# Shaping a minibinder against ribosomal protein uS15

The starting design is a 66-residue, three-helix minibinder that lies against a largely helical face of bacterial small ribosomal subunit protein uS15.

Target: MHYNAEQKSKIILKFGFNNIKNTGITEVQVALLTQRINALKSHFNKHKQDHHSRRGLLHIVTRRRKLLKYLKKSSVLRYNNLIESLALRH

Starting design: MSEEELDEEISELTVEELEEVISILFPVAIRSFKSPDGDPAEVASLRRQIARLVRAYAAKKREEQQ

The binder's second helix sets Val21, Ile24, Leu25 and Val28 against a hydrophobic patch around target Phe44, Leu57 and Leu58. Binder Glu17, Glu20 and Glu42 form salt bridges with target Arg65, Arg64 and Arg54, respectively.

All structures and outcomes here are computed, with nothing measured at the bench. Each round alters the working design, the best so far, and its substitutions are kept only if it ranks better.

## Round 1

What does Glu9→Leu do in the first helix?

Result: The variant ranks better and becomes the working design. Leucine keeps the contact with target Leu58 and adds His59, probably suiting this nonpolar spot better than a charged side chain.

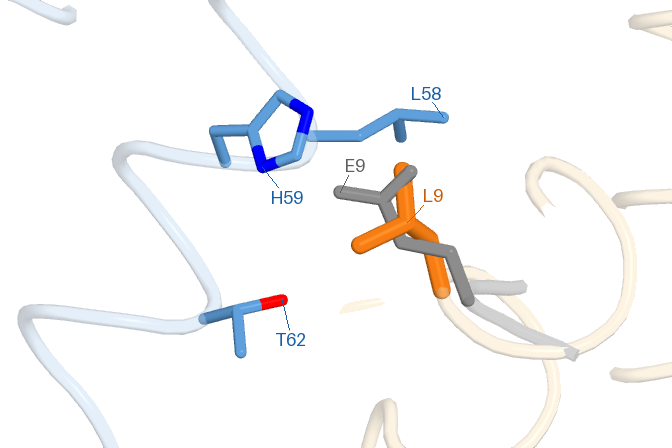
Glu9→Leu (old side chain gray, new orange) beside target Leu58, His59 and Thr62 (blue). The close-ups each come from a single predicted structure, whose polar contacts are dashed; the text follows the consensus of the predictions, so the two can differ.

## Round 2

How does Glu5→Tyr/Ile10→Trp/Asp39→Tyr fare?

Result: It scores far below the working design. The new rings meet target His59, Leu58 and Gln49, but backbone hydrogen bonds to target Gln49 and Arg65 disappear. The added bulk may disturb the fit.

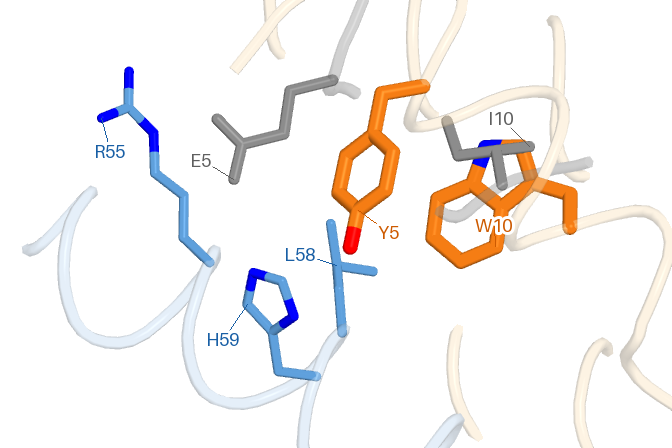
Glu5→Tyr/Ile10→Trp with target Arg55, Leu58 and His59.

## Round 3

What comes of Leu6→Val/Arg31→Phe?

Result: The ranking holds about steady. Position 6 still only grazes target Leu58. Phenylalanine gives up arginine's hydrogen bonds to target Phe44 and Asn45 and rests against Lys48 and Gln49, suggesting those bonds are dispensable.

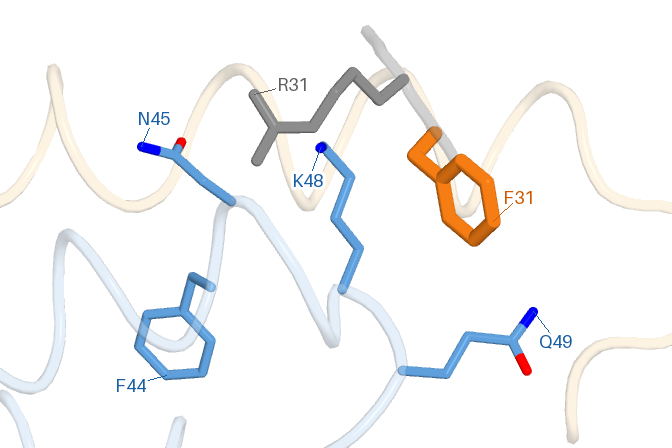
Arg31→Phe with target Phe44, Asn45, Lys48 and Gln49.

## Round 4

Where does Ile24→Phe/Asp39→Asn/Glu42→Asp land?

Result: It ranks worse. Binder Phe24 reaches target Ile37 but leaves Phe44, and binder Asn39 loses the hydrogen bond to target Gln49. The shorter acid at 42 trades target Arg54 for His51. No single loss can be blamed.

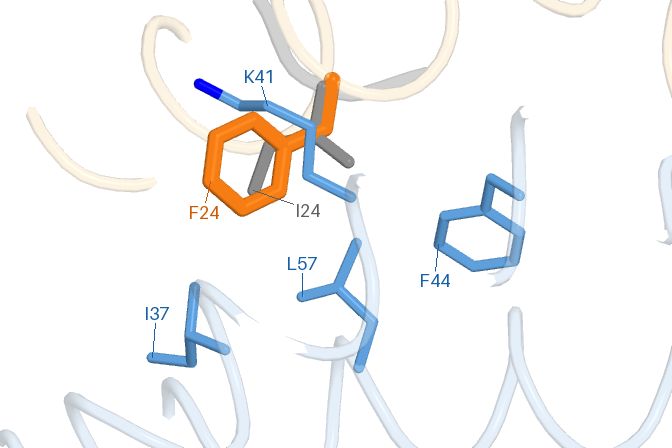
Ile24→Phe with target Ile37, Lys41, Phe44 and Leu57.

## Round 5

What about Leu13→Val/Gln49→Lys?

Result: The pair scores below the working design. The loop valine meets target Arg65, but binder position 49 loses its hydrogen bond to target Arg54, which may repel the lysine.

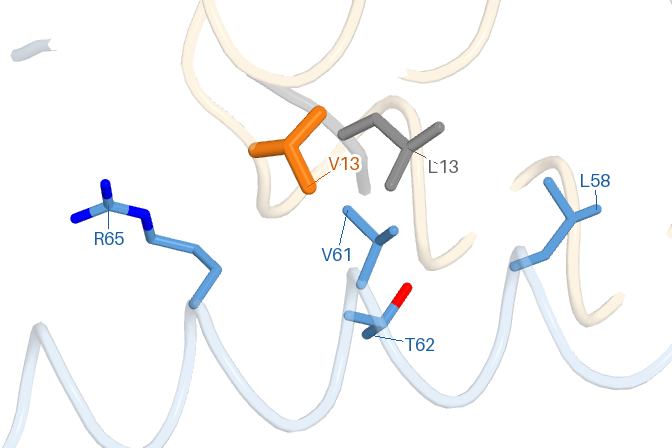
Leu13→Val with target Leu58, Val61, Thr62 and Arg65.

## Round 6

How does the second helix take Glu17→His/Val28→Ala?

Result: The design ranks far worse. It cannot be placed reliably, so its new contacts are unknown. Removing the acid paired with target Arg65 and shrinking the side chain against target Phe44 could both contribute.

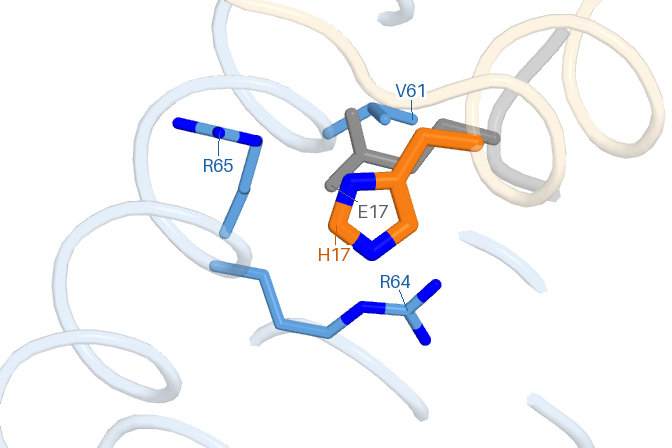
Glu17→His with target Val61, Arg64 and Arg65.

## Round 7

What follows from Glu5→Leu/Leu46→Met?

Result: It scores about level. Position 5 goes from marginal contact to none that lasts, while methionine leans on target Arg54 much as leucine does.

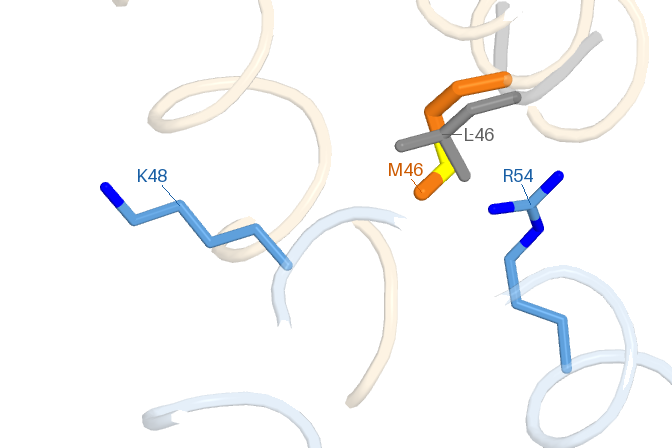
Leu46→Met with target Lys48 and Arg54.

## Round 8

How does Leu13→Met/Gln49→Tyr compare?

Result: This version ranks worse. Both new side chains touch target Leu58, and tyrosine hydrogen-bonds to the backbone of target Arg54. Binder Asp39 loses its bond to target Gln49, but the contacts offer no clear explanation.

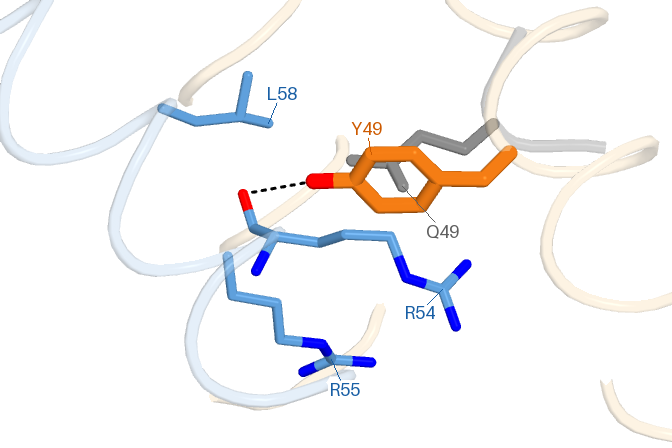
Binder Gln49→Tyr with target Arg54, Arg55 and Leu58.

## Round 9

What happens with Arg31→Lys/Glu42→Lys/Ser45→Gly?

Result: The ranking is essentially unchanged. Hydrogen bonds to target Phe44, Asn45 and Arg54 go, as does the Arg54 salt bridge. A new bond from binder Ser32 to target Gln49 may compensate, or these links may matter little.

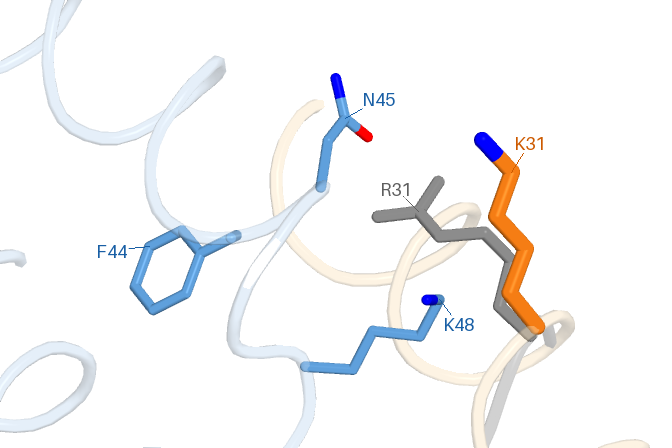
Arg31→Lys with target Phe44, Asn45 and Lys48.

## Round 10

Where does Leu6→Met/Gly38→Ser rank?

Result: It scores above the working design, and both substitutions are kept. Where leucine only brushes target Leu58, methionine settles against His51, Arg55 and Leu58. The loop serine makes no lasting contact, so methionine's reach is a plausible cause, though untested alone.

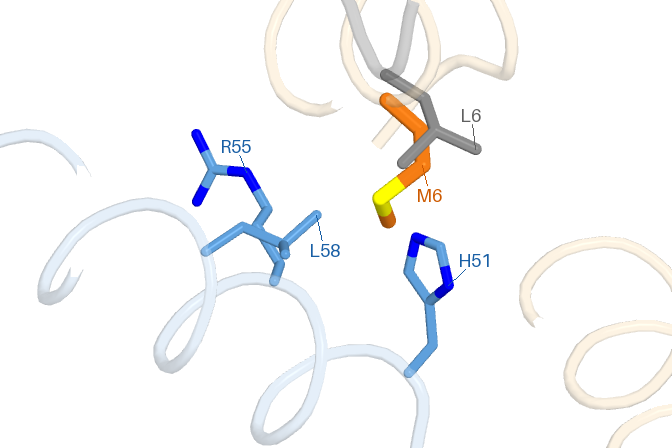
Leu6→Met with target His51, Arg55 and Leu58.

## Round 11

What does Leu46→Thr do in the third helix?

Result: It ranks worse. Threonine hydrogen-bonds to target Arg54 but loses touch with target Gln49, and binder Glu42 loses its Arg54 salt bridge. The smaller side chain may support this corner less well.

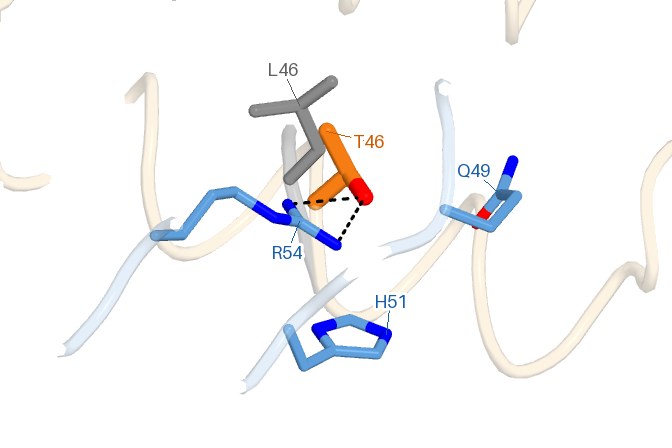
Leu46→Thr with target Gln49, His51 and Arg54.

## Round 12

How does Met6→Glu/Glu17→Phe fare?

Result: The variant scores below the working design. Position 6 lets go of target His51 and Arg55. Phenylalanine spreads across target Val61, Arg64, Arg65 and Leu68 but cannot form the salt bridge, which may matter more than coverage.

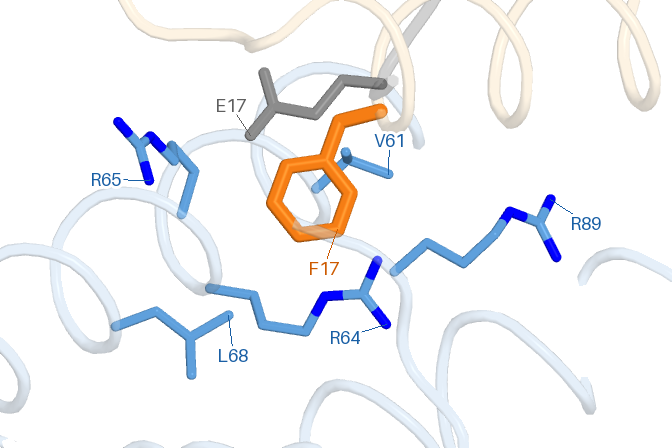
Glu17→Phe with target Val61, Arg64, Arg65, Leu68 and Arg89.

## Round 13

What comes of Glu17→Asp/Ser23→Asp/Ser45→Ala?

Result: It ranks better, and all three carry forward. The shorter acid at 17 keeps the salt bridge to target Arg65, position 23 stays off the interface, and alanine drops a hydrogen bond to target Arg54. Binder Leu9 and Ile10 gain target Thr62 and Leu58, respectively, while binder Met6 loses contacts, suggesting that the first helix resettles.

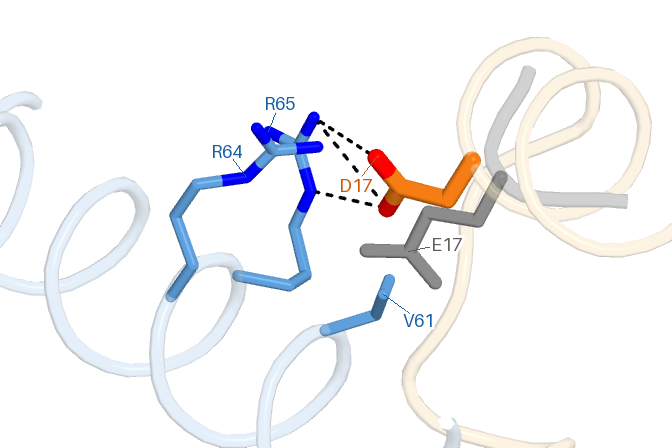
Glu17→Asp with target Val61, Arg64 and Arg65.

## Round 14

What about Met1→Asn/Ser32→Ala?

Result: The design scores much the same. The old residues hardly engage the target, and neither replacement holds a contact.

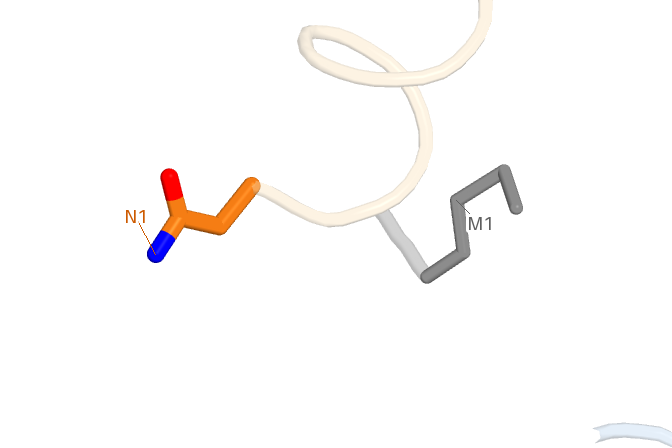
Met1→Asn, with the old binder laid onto the new pose and no target residue close enough to draw.

## Round 15

How does the charge reversal Glu5→Arg compare?

Result: It ranks about level. Either side chain merely skims target His59, so charge here seems unimportant.

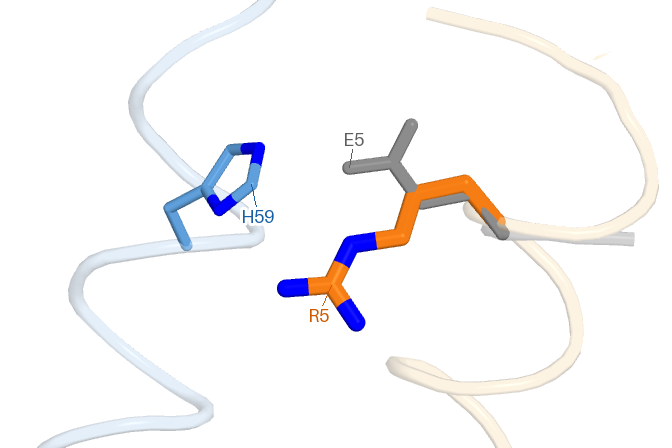
Glu5→Arg with target His59.

## Round 16

What follows from Glu20→Gln/Leu25→Tyr/Leu46→Glu?

Result: The trio scores far below the working design. Glutamine reduces the salt bridge with target Arg64 to a hydrogen bond, and tyrosine loses target Leu57. These losses may outweigh the new salt bridge from position 46 to target Arg54.

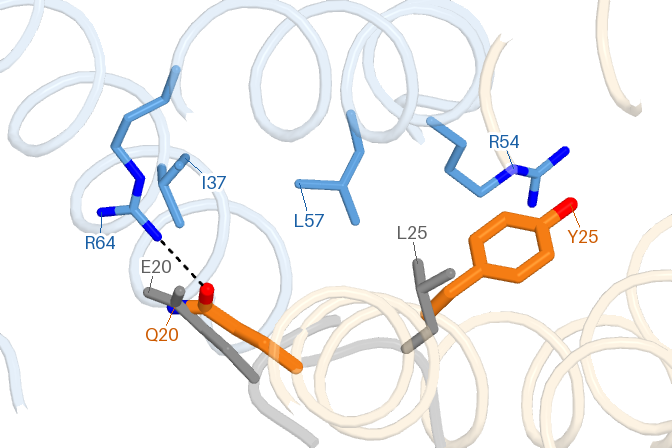
Glu20→Gln/Leu25→Tyr with target Ile37, Arg54, Leu57 and Arg64.

## Round 17

Where does Leu13→Tyr/Asp17→Met land?

Result: It ranks far worse. Tyrosine hydrogen-bonds to target Leu58 and Thr62, but binder Leu9 and Ile10 come away from Leu58, and methionine forfeits the salt bridge to target Arg65. Crowding and lost charge are both plausible causes.

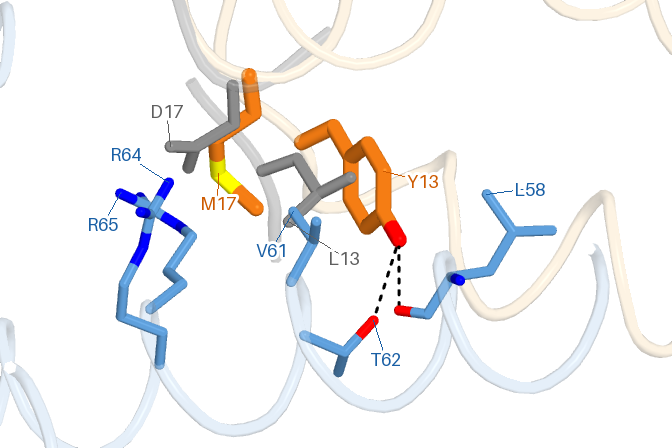
Leu13→Tyr/Asp17→Met with target Leu58, Val61, Thr62, Arg64 and Arg65.

## Round 18

What happens with Glu12→Met/Thr14→Ile/Leu46→Thr?

Result: The ranking hardly moves. Methionine keeps glutamate's contacts except the salt bridge to target Lys69, and position 14 stays against target Arg65. Threonine again hydrogen-bonds to target Arg54; the contacts leave unclear why the drop of round 11 does not recur.

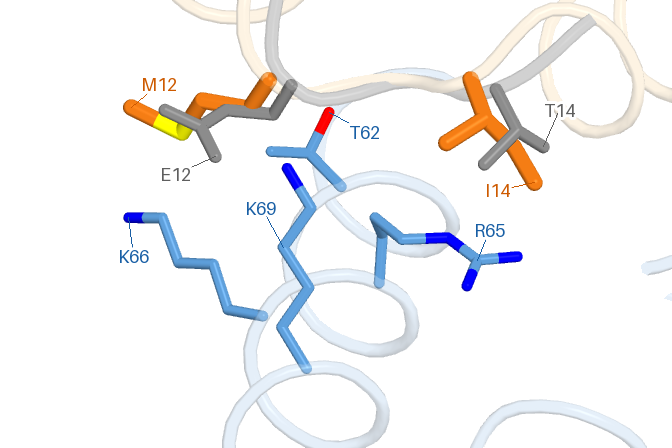
Glu12→Met/Thr14→Ile with target Thr62, Arg65, Lys66 and Lys69.

## Round 19

What does Ser2→Ile do near the binder's N-terminus?

Result: It scores roughly even with the working design. Neither residue has a lasting contact with the target.

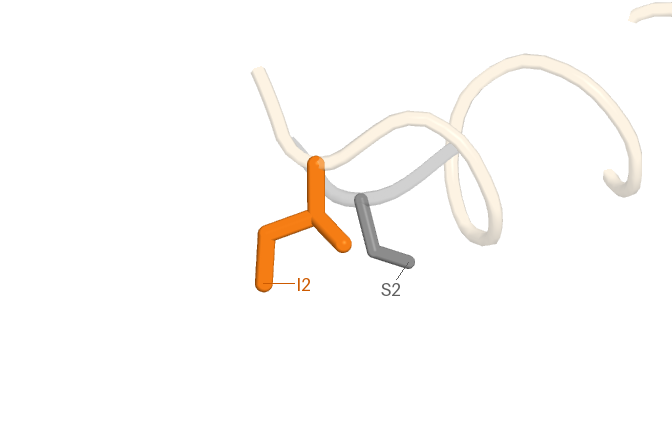
Ser2→Ile, with no target residue close enough to draw.

## Which design ranks best overall?

The design from round 13 ranks far better than the start and has a confidently predicted interface. It carries Leu6→Met/Glu9→Leu/Glu17→Asp/Ser23→Asp/Gly38→Ser/Ser45→Ala.

Final design: MSEEEMDELISELTVEDLEEVIDILFPVAIRSFKSPDSDPAEVAALRRQIARLVRAYAAKKREEQQ

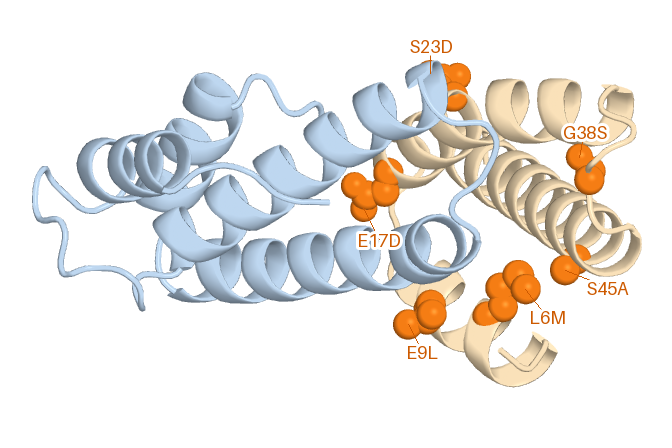
The final complex, with the target pale blue, the binder pale orange and side chains that differ from the start as orange spheres.

## What does this target want from a binder?

The predictions favor a nonpolar center bordered by acids. Binder Leu9, Ile10, Leu13 and Val21 cover the stretch around target Leu58, Val61 and Thr62, while binder Ile24, Leu25 and Val28 cover target Phe44 and Leu57. Leucine at 9 is the only gain isolated by a single substitution.

At the border, the favored design pairs binder Asp17 and Glu20 with target Arg65 and Arg64. Every variant lacking an acid at either position ranks worse, though each carries other changes. Leucine or methionine at binder position 46 suits target Arg54, whereas the polar links from binder positions 12, 31, 42 and 45 appear replaceable.

The predictions disfavor combinations that put aromatic rings at binder positions 10, 13, 17, 24 or 25, even when those add contacts, and show little to gain at positions 1, 2 and 5.